# Changing a minibinder against human regulator of telomere elongation helicase 1

The target was human regulator of telomere elongation helicase 1.

Target sequence: SMGKQGQHAVSAYLADARRALGSAGCSQLLAALTAYKQDDDLDKVLAVLAALTTAKPEDFPLLHRFSMFVRPHHKQRFSQTCTDLTGRPYPGMEPPG

Starting binder: PSPSEADEETDLLILEAQFGLFLADVGKAAEERRRKEGRLSRRERRRMRREQIKFLKWLRKILASIKDKKKAEKIEREIEKEIEILA

Predicted starting complex, target first:
């Protein structure tokens, strides 16, 4: 289930992130992803995302779509935090069925 | 998929994002330097290049530990090309 569909999703996310967050925001995103990969620290990632993606509701999709980079053991915490940060139910947890 | 396979799929997505963000940052910095007629010293340019290669080699090392080599193949080739360009 990786392959071409996964690469397209990443490319689309990064294009949208660049438009919404600018160069400085994308640099913070790179640092957050690198630290997450290295330290497995979800709280640091969430702090960065909250700062970058929750000032305007139009950027909430960038918060929600970040789920594709969240490791399985963190998915529930990520979903709950997205709900807390946006005041909206997180829509991305349900499997396609 | 097993937890190990799901972790690998996520790690590949993270690597693709890290690489994509790296390419955009490097390209933008290079364009800005060219506009300023390369005001960085030779020593500073060498240091930046070394740091960029080090980061890409670290990504390659992580990618080499991925068990499903078929899924890793495309991004591995792209990283290798970029290392060669910078070397």

All structures and outcomes here were computed, and none was measured in an experiment.

## 1. Positions 17 and 74

The first mutant changed binder alanine 17 to aspartate and lysine 74 to arginine. Ala17, in helix 1, had rested against target Phe69, while Lys74, in helix 3, had hydrogen-bonded to target Gln7.

The mutant was predicted to associate far less readily than the parent sequence and was dropped. No reliable binding mode emerged. Burying a charge beside Phe69 was a plausible cause, although the two changes were not separated.

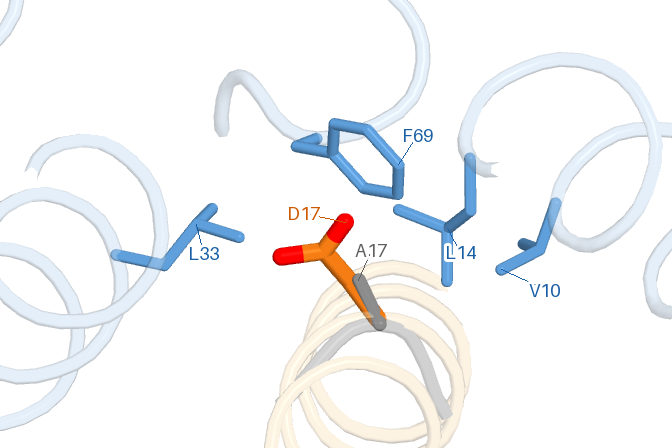
Alanine 17 to aspartate, overlaid on the parent pose near target Val10, Leu14, Leu33 and Phe69, with the old side chain gray, the new one orange and target residues blue. Dashes in these pictures mark polar contacts in a single prediction; the text follows the consensus of the predictions, so the two can differ.

## 2. Positions 22 and 24

In binder helix 1, phenylalanine 22 went to tryptophan and alanine 24 to glycine. The old residues had only grazed target Leu30 and Arg18, respectively.

Predicted affinity stayed about the same, and the parent sequence was retained. Neither new residue made a lasting contact, and the binder shifted, trading some interactions for others. These peripheral positions apparently contributed little at this stage.

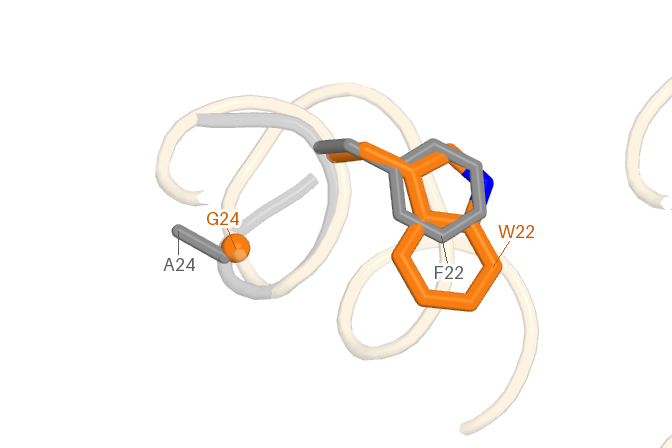
Alanine 24 to glycine and phenylalanine 22 to tryptophan, with the old binder overlaid on the new pose and no target residue near enough to draw.

## 3. Positions 11 and 17

Binder aspartate 11 became glutamate, and alanine 17 became proline. Asp11 had formed salt bridges with target Lys37 and Arg71, and Ala17 had touched target Phe69.

The computed outcome was strongly negative for binding, so neither change was kept. The mutant could not be placed with confidence. Glutamate preserves the charge, whereas proline lacks a backbone amide hydrogen and distorts helices, making it the likelier cause.

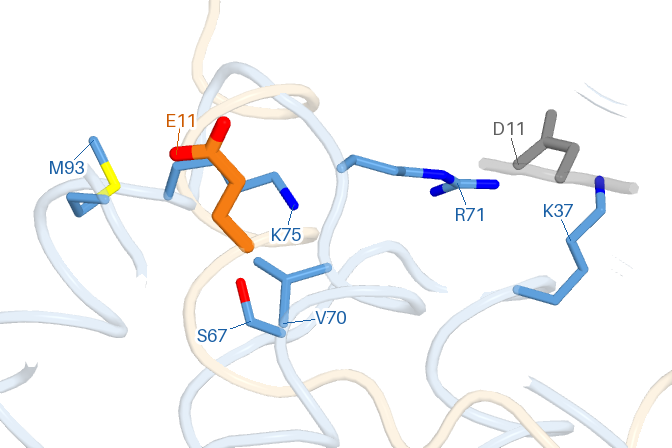
Aspartate 11 to glutamate, overlaid on the parent pose near target Lys37, Val70 and Arg71.

## 4. Positions 25 and 28

This mutant changed aspartate 25 to leucine and lysine 28 to serine in binder helix 1. Asp25 had hydrogen-bonded to target Ser27, and Lys28 had lain against target Ser23.

The modelled mutant associated more readily and became the parent sequence. Leu25 nestled against target Ser23, Cys26, Ser27 and Leu30, while Ser28 had no consistent partner. Extending the nonpolar surface probably outweighed the lost hydrogen bond, though the serine may also have helped.

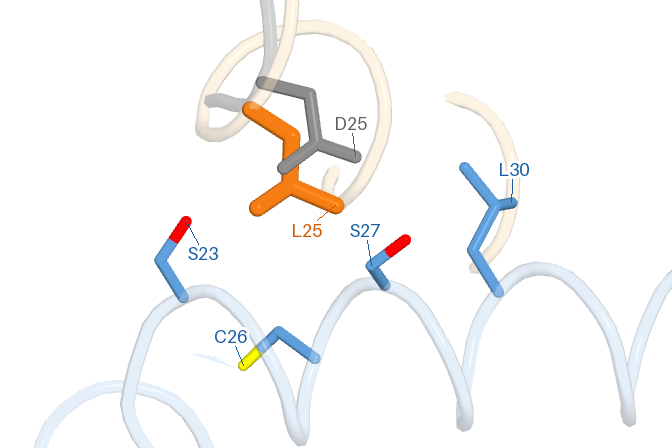
Aspartate 25 to leucine, beside target Ser23, Cys26, Ser27 and Leu30.

## 5. Positions 12 and 54

Binder leucine 12 and lysine 54 each went to glutamate. Leu12 had touched target Met2, whereas Lys54, in helix 2, had no regular target contact.

Predicted affinity rose, and both changes were carried forward. Glu12 hydrogen-bonded to the backbone of target Ser1 and Met2, while Glu54 made no lasting contact. Elsewhere, binder Phe22 settled against target Leu30, binder Trp58 moved from target Thr34 and Gln38 to Ser27 and Ala31, and binder Asp11 lost its salt bridge to target Lys37. The gain could have reflected the new bonds, the repacking or the altered charge.

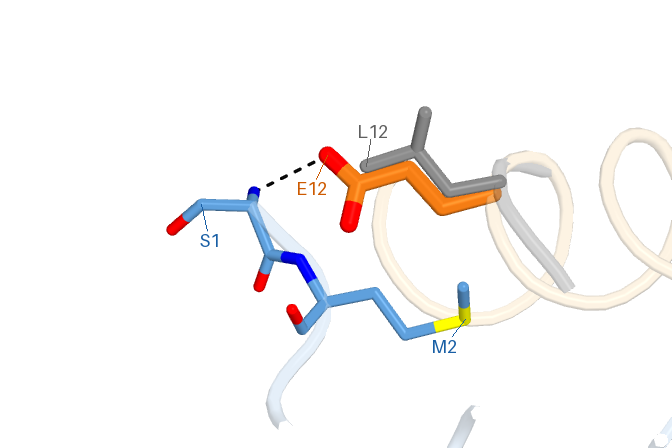
Leucine 12 to glutamate, beside target Ser1 and Met2.

## 6. Positions 18 and 21

Binder glutamine 18 became serine, and leucine 21 became glutamine. Gln18 had touched target Leu30 and hydrogen-bonded to Thr34, and Leu21 had sat among target Leu14, Cys26, Leu29 and Leu30.

Against the parent sequence, the computed effect on binding was sharply negative, and the mutant was discarded. Its position on the target was uncertain. Serine was probably too short to replace Gln18, and glutamine too polar for the leucine-rich patch.

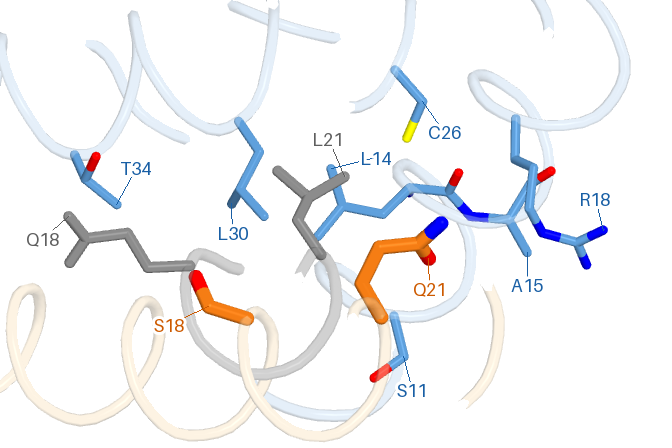
Leucine 21 to glutamine and glutamine 18 to serine, near target Leu14, Cys26, Leu30 and Thr34.

## 7. Positions 13 and 59

The next mutant changed binder leucine 13 to phenylalanine and leucine 59 to phenylalanine. Leu13 had fitted against target Met2, Gly6, Val10, Met68 and Phe69, while Leu59, in helix 2, had just brushed target Leu30.

It was predicted to associate much less readily and was set aside. Both rings kept their predecessors' partners, but binder Glu12, Phe22 and Trp58 lost interactions with target Ser1, Leu30 and Ser27, respectively. Extra bulk may have disturbed the fit, although the contacts did not clearly explain so large a fall.

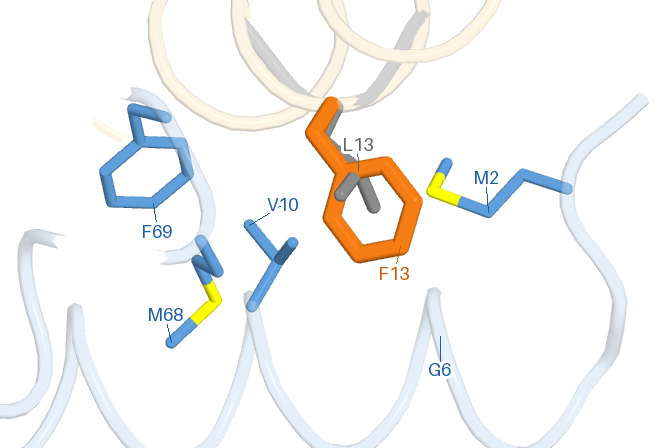
Leucine 13 to phenylalanine, among target Met2, Gly6, Val10, Met68 and Phe69.

## 8. Positions 13 and 21

Binder leucine 13 went to proline and leucine 21 to arginine. They had occupied the nonpolar patches around target Val10 and Phe69, and target Leu14 and Leu30, respectively.

Predicted affinity fell steeply, leaving the parent sequence in place. No convincing complex was obtained. A kinked helix or a charge among the target's leucines could each have accounted for this.

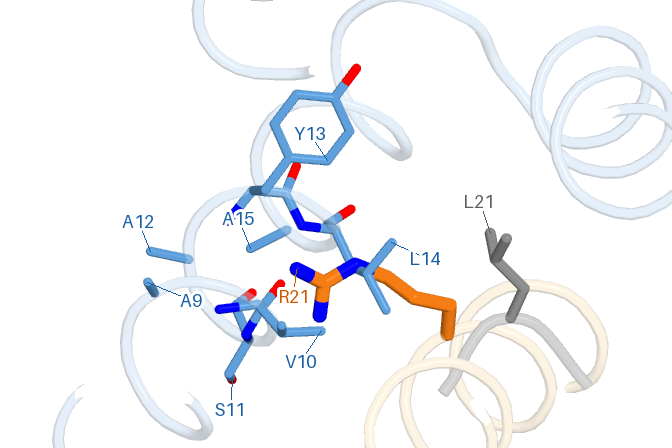
Leucine 21 to arginine, overlaid on the parent pose near target Val10, Ser11, Leu14 and Ala15.

## 9. Positions 16 and 19

Binder glutamate 16 became methionine, and phenylalanine 19 became leucine. Glu16 had leaned on target Met2 and Val10, while Phe19 had no stable target partner.

The computed outcome was essentially flat for binding, and the changes were not adopted. Met16 kept those contacts and added target Gln7, Leu19 found no partner, and binder Glu12 let go of target Ser1 and Met2. Position 16 seemed not to require a charge.

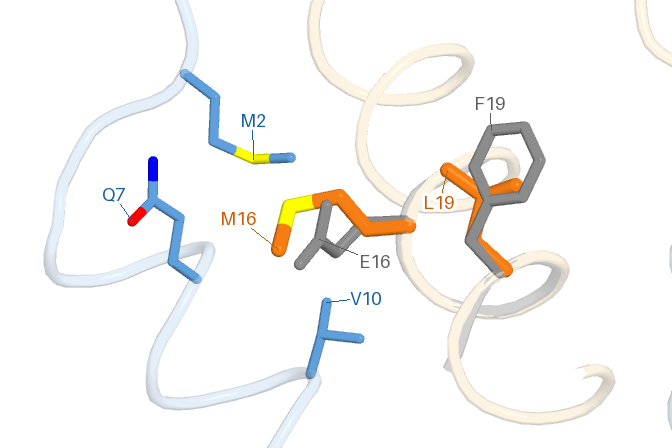
Glutamate 16 to methionine and phenylalanine 19 to leucine, with target Met2, Gln7 and Val10.

## 10. Positions 11 and 17

This mutant changed binder aspartate 11 to glutamine and alanine 17 to serine. Asp11 had touched target Lys37 and paired with Arg71, and Ala17 had met target Phe69.

Modelled association was far weaker than for the parent sequence, which was retained. No dependable pose was found. Glutamine cannot form a salt bridge, and serine brought a hydroxyl into nonpolar surroundings. Every replacement of Ala17 had fared badly, suggesting a need for a small, nonpolar, helix-friendly residue, but none was tested alone.

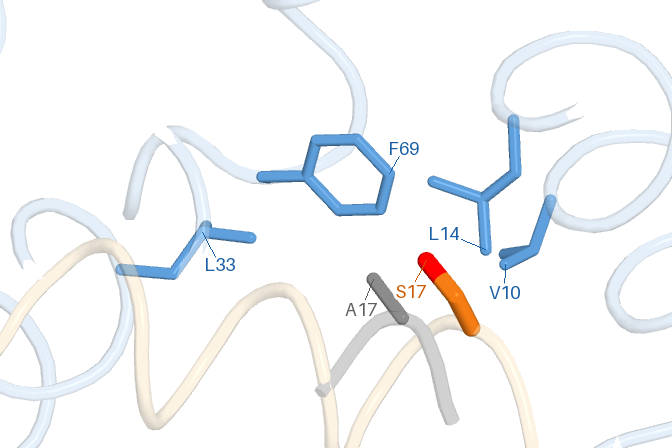
Alanine 17 to serine, overlaid on the parent pose near target Val10, Leu14, Leu33 and Phe69.

## 11. Positions 7 and 29

In binder helix 1, aspartate 7 went to serine and alanine 29 to leucine. Asp7 had skimmed target Arg71, Pro72 and His73, and Ala29 had no persistent target contact.

Predicted affinity went up, and this mutant became the parent sequence. Ser7 only grazed target Arg71 and Pro72, and Leu29 did not engage the target, so the contacts left the gain unexplained.

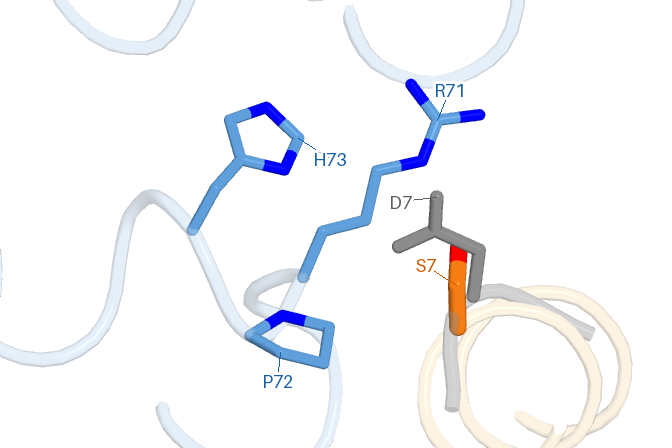
Aspartate 7 to serine, near target Arg71, Pro72 and His73.

## 12. Positions 7 and 14

Binder serine 7 became lysine, and isoleucine 14 became aspartate. Ser7 had lightly touched target Arg71 and Pro72, while Ile14 had been wedged against target Leu33, Tyr36, Lys37 and Phe69.

The computed result was heavily negative for binding, and the mutant was dropped. It had no well-defined placement. Aspartate probably suited this largely hydrophobic pocket poorly despite the nearby Lys37, and the new lysine may have repelled target Arg71.

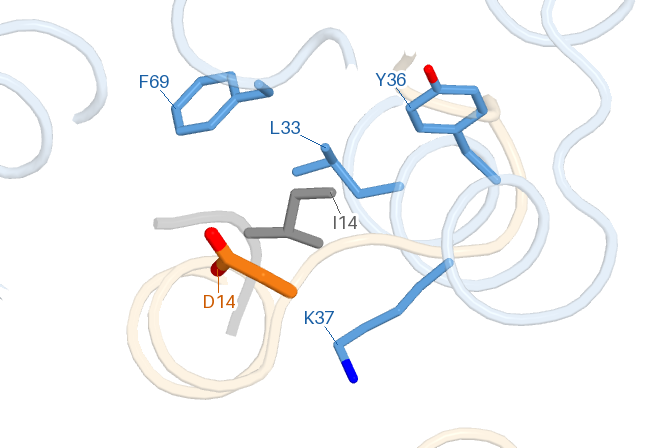
Isoleucine 14 to aspartate, overlaid on the parent pose among target Leu33, Tyr36, Lys37 and Phe69.

## 13. Positions 22 and 55

Binder phenylalanine 22 went to tyrosine and phenylalanine 55 to isoleucine. Phe22 had rested on target Leu30, and Phe55, in helix 2, on target Ser27.

The mutant was predicted to associate far less readily and was not kept. Tyr22 still reached Leu30, but Ile55 lost touch with the target, and binder Trp58 and Ile62 parted from target Ser27 and Thr34. The Phe55 ring may have helped seat helix 2, although an effect of the tyrosine hydroxyl could not be excluded.

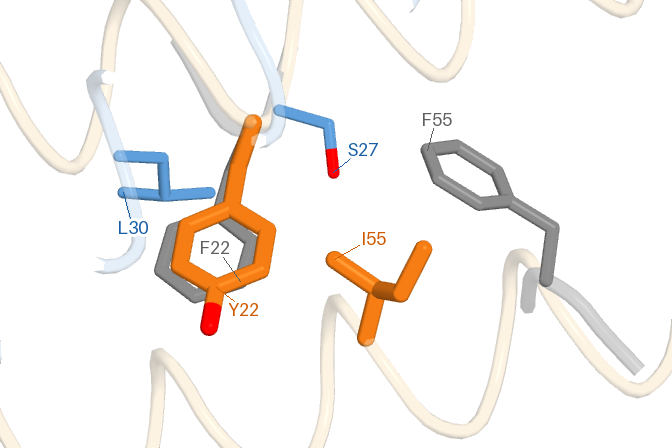
Phenylalanine 22 to tyrosine and phenylalanine 55 to isoleucine, with target Ser27 and Leu30.

## 14. Positions 12 and 13

This mutant changed binder glutamate 12 to arginine and leucine 13 to methionine. Glu12 had touched target Ser1 and hydrogen-bonded to the Met2 backbone, and Leu13 had filled the patch between target Met2 and Phe69.

Predicted affinity was about unchanged, so the parent sequence stood. Arg12 made no sustained contact, while Met13 kept target Gly6, Val10, Met68 and Phe69 but lost Met2. Flexible methionine seemed an adequate substitute for leucine, and the Glu12 hydrogen bond appeared dispensable.

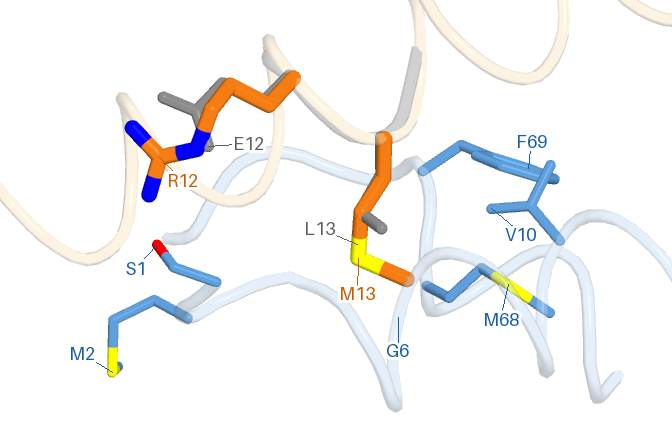
Leucine 13 to methionine and glutamate 12 to arginine, with target Ser1, Met2, Val10, Met68 and Phe69.

## 15. Positions 15 and 16

Binder leucine 15 became glutamate, and glutamate 16 became methionine. Leu15 had made no regular target contact, while Glu16 had touched target Met2 and Val10.

The computed outcome was severely negative for binding, and both changes were discarded. The complex could not be modelled confidently. Since Met16 had been tolerated in mutant 9, suspicion fell on Glu15. Target contacts offered no explanation, but Leu15 may have supported the binder's own fold.

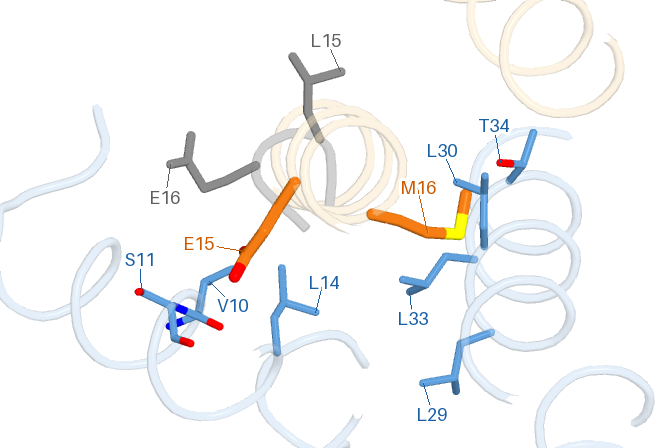
Glutamate 16 to methionine and leucine 15 to glutamate, overlaid on the parent pose near target Val10, Leu14, Leu30 and Leu33.

## 16. Positions 24 and 25

Binder alanine 24 went to glycine and leucine 25 to phenylalanine. Ala24 had by now settled against target Arg18, and Leu25 had covered target Ser23, Cys26, Ser27 and Leu30.

The modelled mutant associated much less readily and was dropped. No trustworthy pose emerged. The ring may have been too bulky for this site. Glycine had been tolerated in mutant 2, but in a different parent sequence, and here it could have loosened the helix or weakened the Arg18 contact.

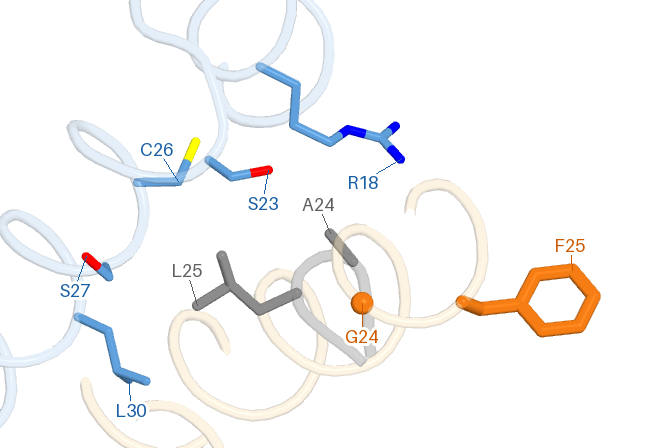
Leucine 25 to phenylalanine and alanine 24 to glycine, overlaid on the parent pose near target Arg18, Ser23, Cys26, Ser27 and Leu30.

## The final design and what the target wants

The best design was mutant 11, which carried binder Ser7, Glu12, Leu25, Ser28, Leu29 and Glu54. It was predicted to bind far better than the starting binder, with a confidently modelled interface in which Ser28 now hydrogen-bonded to target Ser23.

Final sequence: PSPSEASEETDELILEAQFGLFLALVGSLAEERRRKEGRLSRRERRRMRREQIEFLKWLRKILASIKDKKKAEKIEREIEKEIEILA

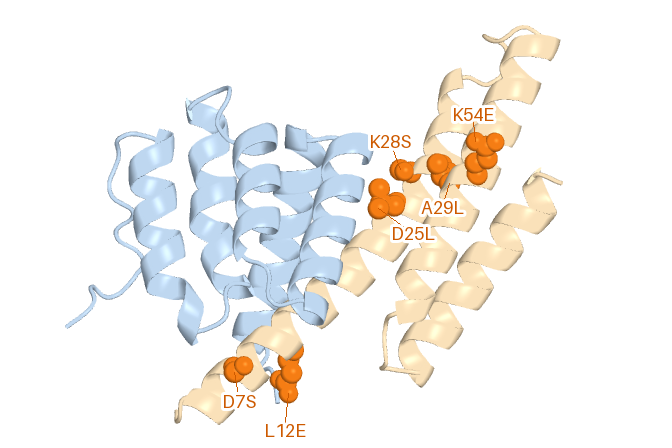
The whole final complex, with the target pale blue, the binder pale orange and side chains differing from the start shown as orange spheres.

Because changes came in pairs, preferences at single positions remained inferences. The predictions favored a nonpolar stripe along binder helix 1: leucine or methionine at 13, isoleucine at 14 and alanine at 17 around target Phe69, then leucines at 21 and 25 around target Cys26 and Leu30. Beside this stripe, they favored keeping binder Asp11 for its salt bridge to target Arg71 and Gln18 for its hydrogen bond to target Thr34. Binder Phe55, Trp58 and Ile62 added support from helix 2, while positions 12 and 16 accepted quite different side chains.

The predictions disfavored mutants with proline in helix 1, polar or charged residues at 14, 17 or 21, or phenylalanine at 13 or 25. They also argued for keeping the binder's Phe55 ring and its Leu15, even though the latter had no steady contact with the target.